Side chain by side chain: a minibinder for a DUF6471 protein

A single tyrosine sits among the arginines, glutamates and small hydrophobic residues of one site on our target, a DUF6471 domain-containing protein from Paraburkholderia. Facing it is a helical minibinder of 79 residues. Every structure here is modeled, and every verdict on binding is a prediction drawn from those models rather than a measurement.

Target: MSDNDTPWTSLASRVVRVVLARQDTGYSQLLDSLTSLGVKETERSLASRVSRGRIKASVFLQIMAATNARIPERWHGAMILPGSWDDRVKGIVTAELARHPLVSMEDVAQRMIRIGAELSEKTLTVHLIEGTLSLPELLQFLVVMASTSLEYYVDYEVLVAAAQTYSTCLLK

Starting binder: GISLKEIIEKIKRVGGGKEPTPEIKRDFKNEMNQKLLLGGDDLVESLIKKYKGKMTVEAKIEEAKEAVDFLKELEKKKQ

The binder relies mainly on its second and fourth helices. From helix 2, Asn30 rests against target Tyr156, and Leu37 against target Ala163 and Gln164. From helix 4, Phe70 and Leu74 cover the target helix between Glu157 and Gln164, while Val68 and Leu71 meet target Leu171. Each round mutates the baseline, the best binder so far.

Round 1 tries E31W/L37N and ranks lower than the start. In helix 2, Glu31 only grazes target Arg99 and Ala146, whereas Leu37 has substantial packing to lose. A polar asparagine may replace it poorly, but the variant cannot be placed confidently on the target, and either mutation could be responsible.

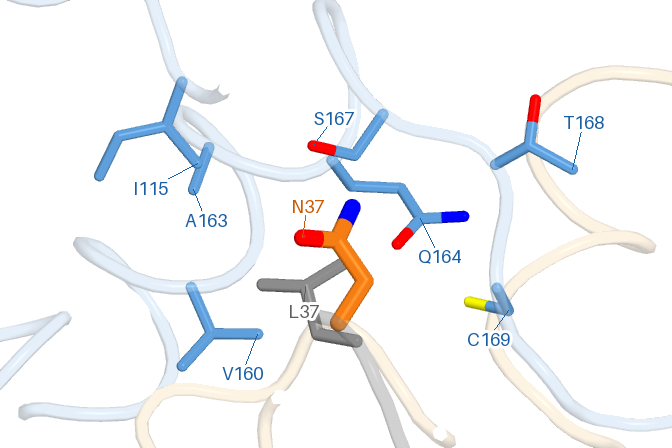
L37N overlaid on the baseline pose near target Ala163 and Gln164, with the old side chain gray, the new one orange and target residues blue. Dashes in these pictures mark polar contacts in a single prediction; the text counts only contacts that most of the models share.

In round 2, G39M is predicted to be tolerated, with about the same rank. This loop glycine brushes target Arg114 and Leu170, and methionine settles against Leu170. The extra contact brings no clear benefit, so glycine stays.

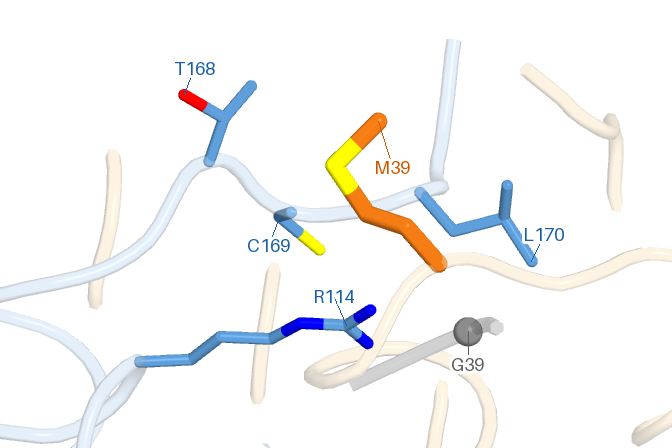
G39M beside target Arg114 and Leu170.

Round 3, V68K, gives a predicted loss. Valine in helix 4 lies against target Leu171, and the lysine variant has no reliable pose. A charged side chain is probably a poor partner for that leucine.

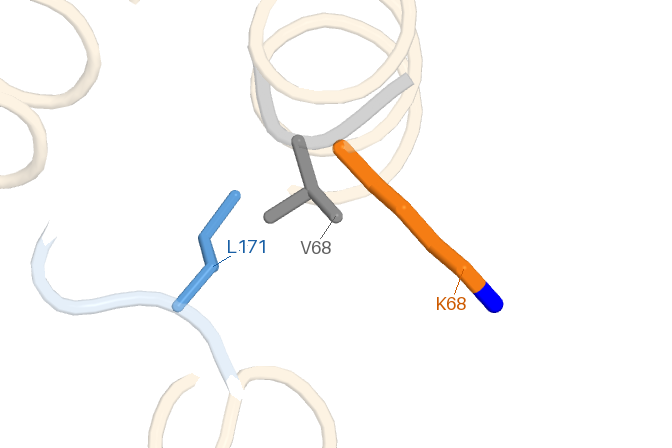
V68K overlaid on the baseline pose beside target Leu171.

Round 4 brings N33I/Q34A, a large predicted gain. In helix 2, Asn33 hardly reaches target Glu157, but isoleucine packs against target Val160. Gln34 gives up its hydrogen bond to the backbone of target Val144 and its packing against Ala146, leaving an alanine that lightly touches the surface. Elsewhere, binder Glu31 gains a salt bridge to target Arg99, and binder Lys50 a hydrogen bond to that arginine's backbone.

A hydrophobic contact next to a smaller side chain may seat the helix better, though neither mutation can take the credit alone. Both enter the baseline.

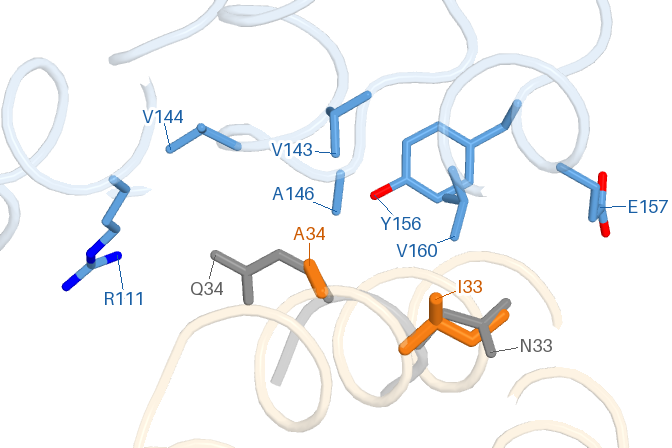
N33I/Q34A with target Val144, Ala146, Tyr156 and Val160.

N30P, in round 5, scores far below this baseline. Asn30 leans on target Tyr156, and with proline no dependable arrangement emerges. Proline lacks the backbone hydrogen that a helix uses for bonding, so it may distort helix 2 as well as disturb the tyrosine contact.

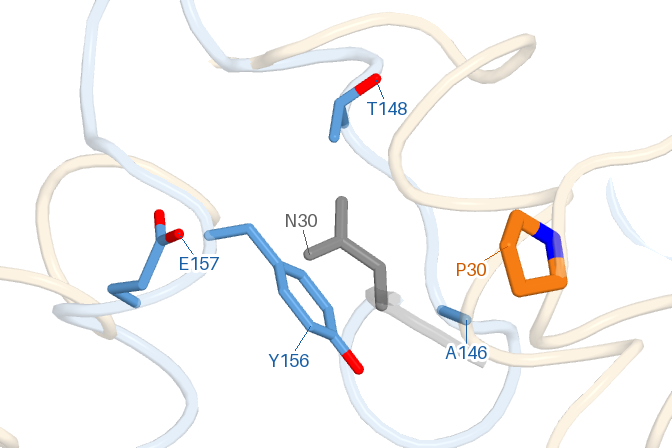
N30P overlaid on the baseline pose near target Tyr156 and Glu157.

Round 6 tests L74H, which is predicted to impair binding severely. Leucine in helix 4 spans target Val160, Ala161 and Gln164, while histidine keeps only the latter two. Binder Lys50 and Glu75 lose their hydrogen bonds to the target, although binder Leu71 picks up contacts with target Gln164. A flat, polar ring seems to suit this patch less well than a branched hydrocarbon.

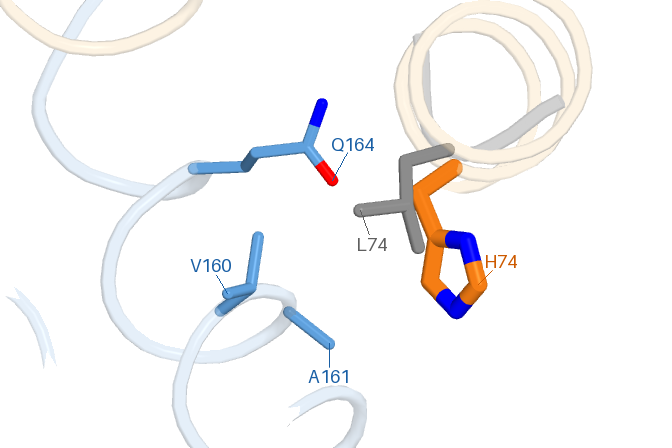
L74H against target Val160, Ala161 and Gln164.

In round 7, K50T/L74F ranks far lower. Threonine in helix 3 drops the lysine's bond to the backbone of target Arg99. Phenylalanine, like histidine, misses target Val160, and binder Glu75 again loses its bond to target Gln164. Shape may matter at position 74 as well as hydrophobicity, but the paired mutation blurs the cause.

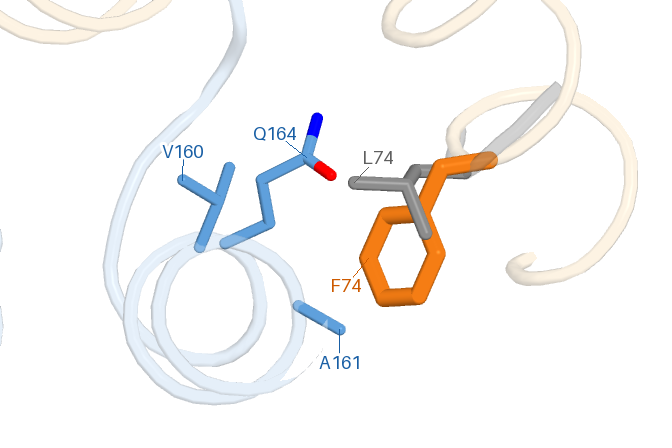
L74F against target Val160, Ala161 and Gln164.

Round 8 combines L37Y/G40E for a large predicted loss. In the baseline, Leu37 contacts target Gln164 and the loop residue Gly40 skims target Leu170. The variant's placement is too uncertain to read contacts from. Tyrosine could be too bulky, but this round cannot separate its effect from the glutamate's.

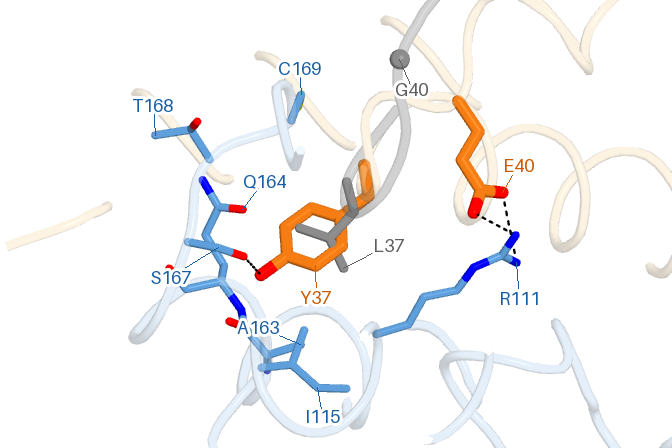
L37Y/G40E near target Arg111, Ile115, Ala163 and Gln164.

L37V/L74M, in round 9, is predicted to be very damaging. Val37 contacts target Ala163 instead of Gln164 and makes a backbone hydrogen bond to target Ser167. Met74 keeps only target Ala161 from the leucine's patch. Salt bridges from binder Lys29 and Glu31 also disappear, suggesting that even conservative swaps can together shift how the helices sit.

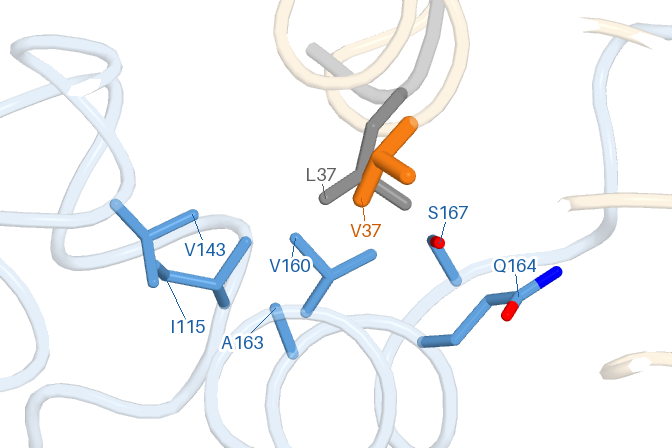
L37V among target Val160, Ala163, Gln164 and Ser167.

Round 10, I33F/K50E, scores far below the baseline. Phenylalanine retains target Val160 and adds Tyr156 and Glu157, while Glu50 loses the lysine's hydrogen bond to target Arg99. The lost bond or an awkward fit for the ring could be at fault. Either way, broader contact does not ensure a better prediction.

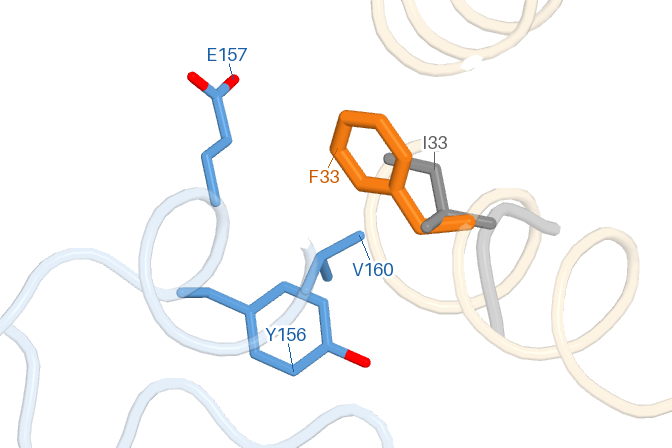
I33F beside target Tyr156, Glu157 and Val160.

With F70L, round 11 ranks about level. Phenylalanine in helix 4 covers target Glu157 and Val160, and leucine reaches only Glu157. Binder Lys29 loses its salt bridge, while binder Leu71 gains a backbone hydrogen bond to target Gln164. The ring appears dispensable, but with no advantage to the swap, Phe70 stays.

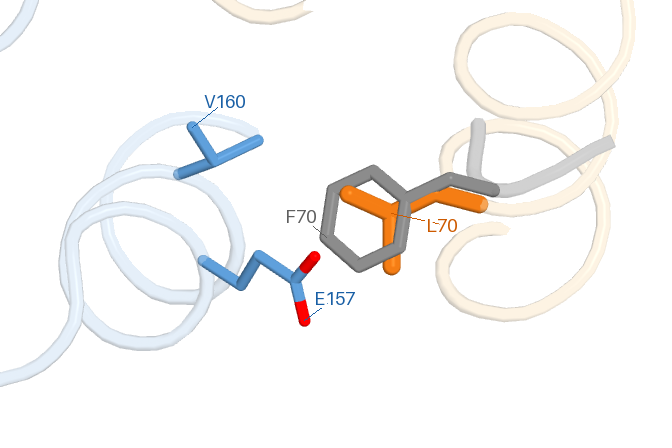
F70L beside target Glu157 and Val160.

Round 12 takes G40E alone, and it is predicted to improve binding. Where glycine offered almost nothing, glutamate lies along target Arg111 and forms salt bridges with both Arg111 and Arg114. Binder Lys35 also no longer sits close to the like charge of target Arg111. Nearby packing rearranges and binder Ile2 loses a backbone bond to target Leu170, but the matched charges plausibly outweigh any cost.

Glu40 joins the baseline. The result also points to the tyrosine as the likely problem in round 8.

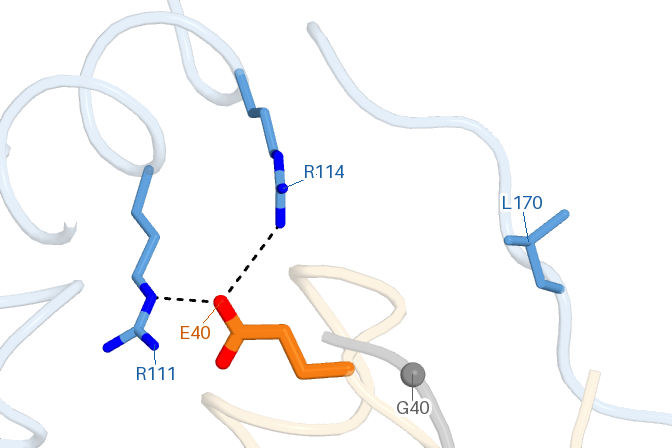
G40E with target Arg111, Arg114 and Leu170.

In round 13, A34S ranks lower. Alanine makes only glancing contacts, whereas serine hydrogen-bonds to the backbone of target Val143 and Val144. Those added bonds do not explain a loss. One possibility is that they fail to repay the cost of stripping water from the hydroxyl.

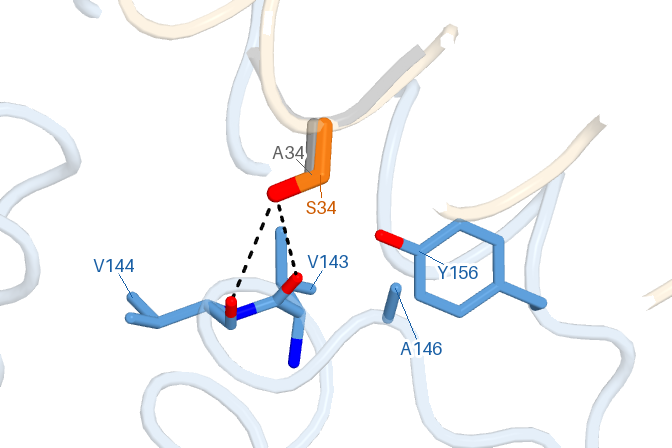
A34S near target Val143, Val144, Ala146 and Tyr156.

Round 14, F70H, is predicted to be damaging. Histidine keeps target Glu157 but lets go of Val160, and binder Lys35 is again close to target Arg111. Since leucine also lost Val160 and was tolerated, histidine's polarity is a likelier cause than that missing contact alone.

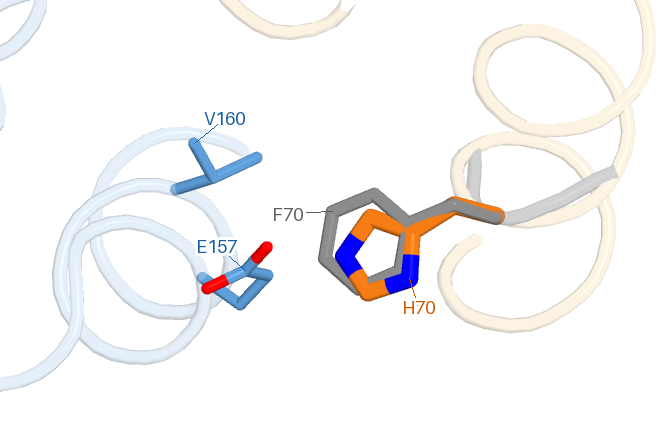
F70H beside target Glu157 and Val160.

N30K/L37F produces a large predicted loss in round 15. It replaces two helix 2 contacts at once, Asn30 on target Tyr156 and Leu37 on target Val160, Ala163 and Gln164. No trustworthy pose shows what the larger side chains do instead.

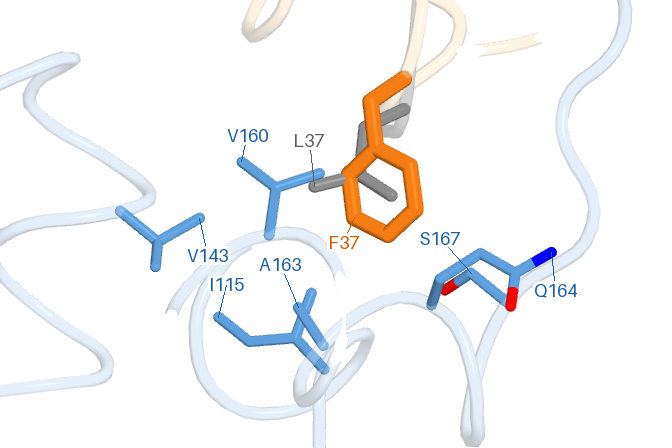
L37F near target Ile115, Val160, Ala163 and Gln164.

Round 16 isolates L37F, which also ranks far lower. Phenylalanine touches the same target residues as leucine, but contacts change around it. Binder Ile2, Leu38 and Glu75 lose interactions with target Lys172, Arg114 and Gln164, respectively, while helix 4 finds new ones at target Thr168 and Cys169. The ring may fit only by nudging the binder out of position.

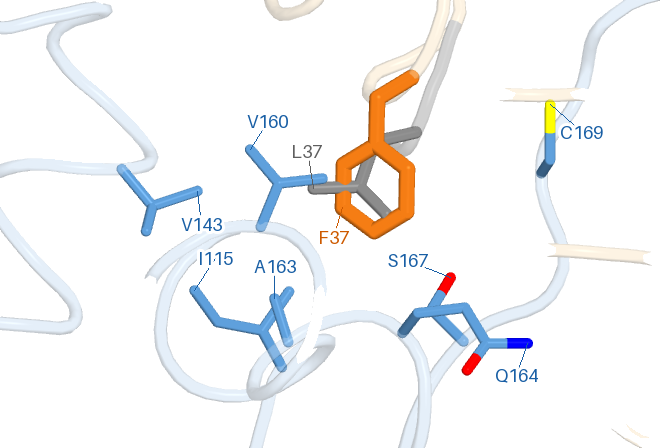
L37F among target Val160, Ala163, Gln164 and Cys169.

In round 17, N30P/K72E is predicted to impair binding sharply. Asn30 packs against target Tyr156, while Lys72 in helix 4 just brushes target Leu171 and Lys172. The variant's pose is unresolved, but proline alone was very damaging in round 5 and could account for this result.

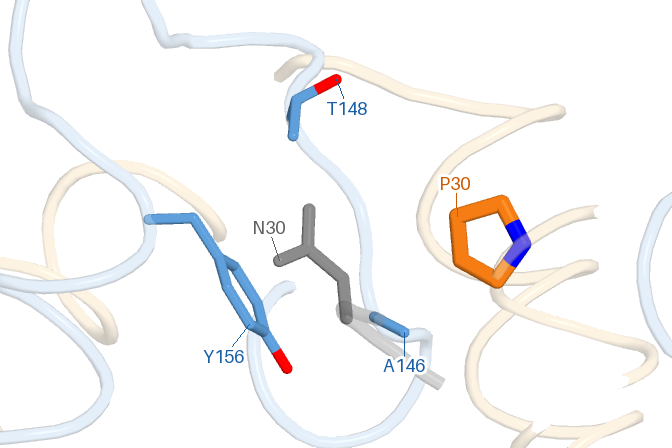
N30P overlaid on the baseline pose near target Ala146, Thr148 and Tyr156.

Round 18 tries G39L/E40D and scores far below the baseline. Leucine adds only a faint touch on target Arg114, where glycine had no steady contact. Aspartate keeps the negative charge but loses the salt bridges to target Arg111 and Arg114, and binder Leu37 and Leu38 shed some packing. Being one carbon shorter, it may lack the reach, although replacing glycine could also reshape the loop.

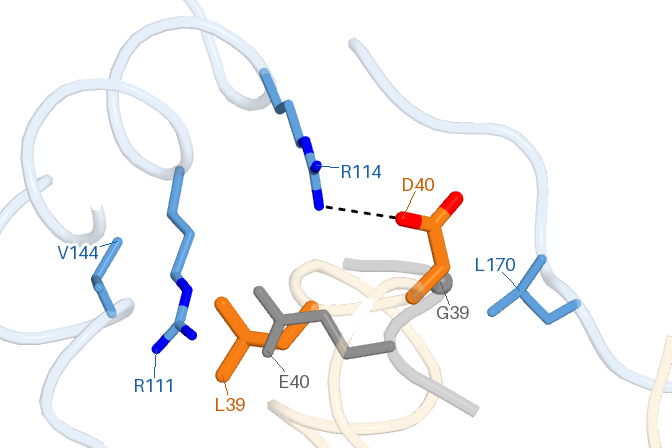
G39L/E40D with target Arg111, Arg114 and Leu170.

The best design overall is the round 12 baseline, which carries N33I/Q34A/G40E and ranks far above the start, with a confidently modeled interface.

Final binder: GISLKEIIEKIKRVGGGKEPTPEIKRDFKNEMIAKLLLGEDDLVESLIKKYKGKMTVEAKIEEAKEAVDFLKELEKKKQ

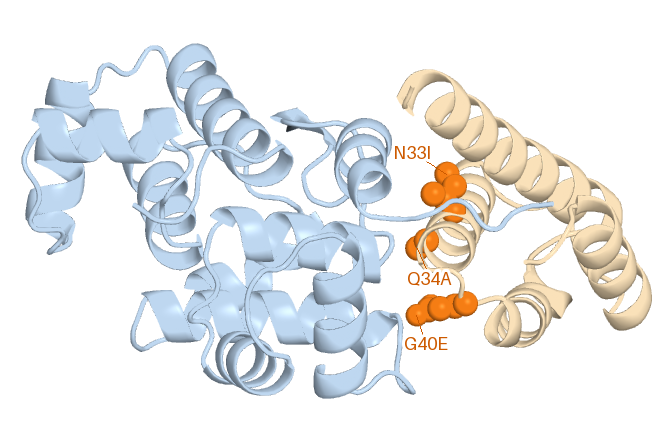
The final complex, with the target pale blue, the binder pale orange and the N33I/Q34A/G40E side chains as orange spheres.

The predictions favor a binder that covers target Val160, Ala161, Ala163 and Gln164 with closely fitted hydrophobic side chains. That means leucine at binder positions 37 and 74, and isoleucine at 33 paired with a small alanine at 34. Position 70 accepts phenylalanine or leucine. Around this center, they favor keeping binder Asn30 against target Tyr156 and binder Val68 against target Leu171, with a glutamate at 40 to reach target Arg111 and Arg114. Binder Glu31 and Lys50 engage target Arg99, though neither is tested alone.

The predictions disfavor proline at binder position 30, aromatic rings at 37, serine at 34, lysine at 68 and histidine at 70 or 74. Added bulk or an extra hydrogen bond is no guarantee of a predicted gain. In these models, the target prefers snug nonpolar packing in the middle and a complementary charge within reach of its arginines.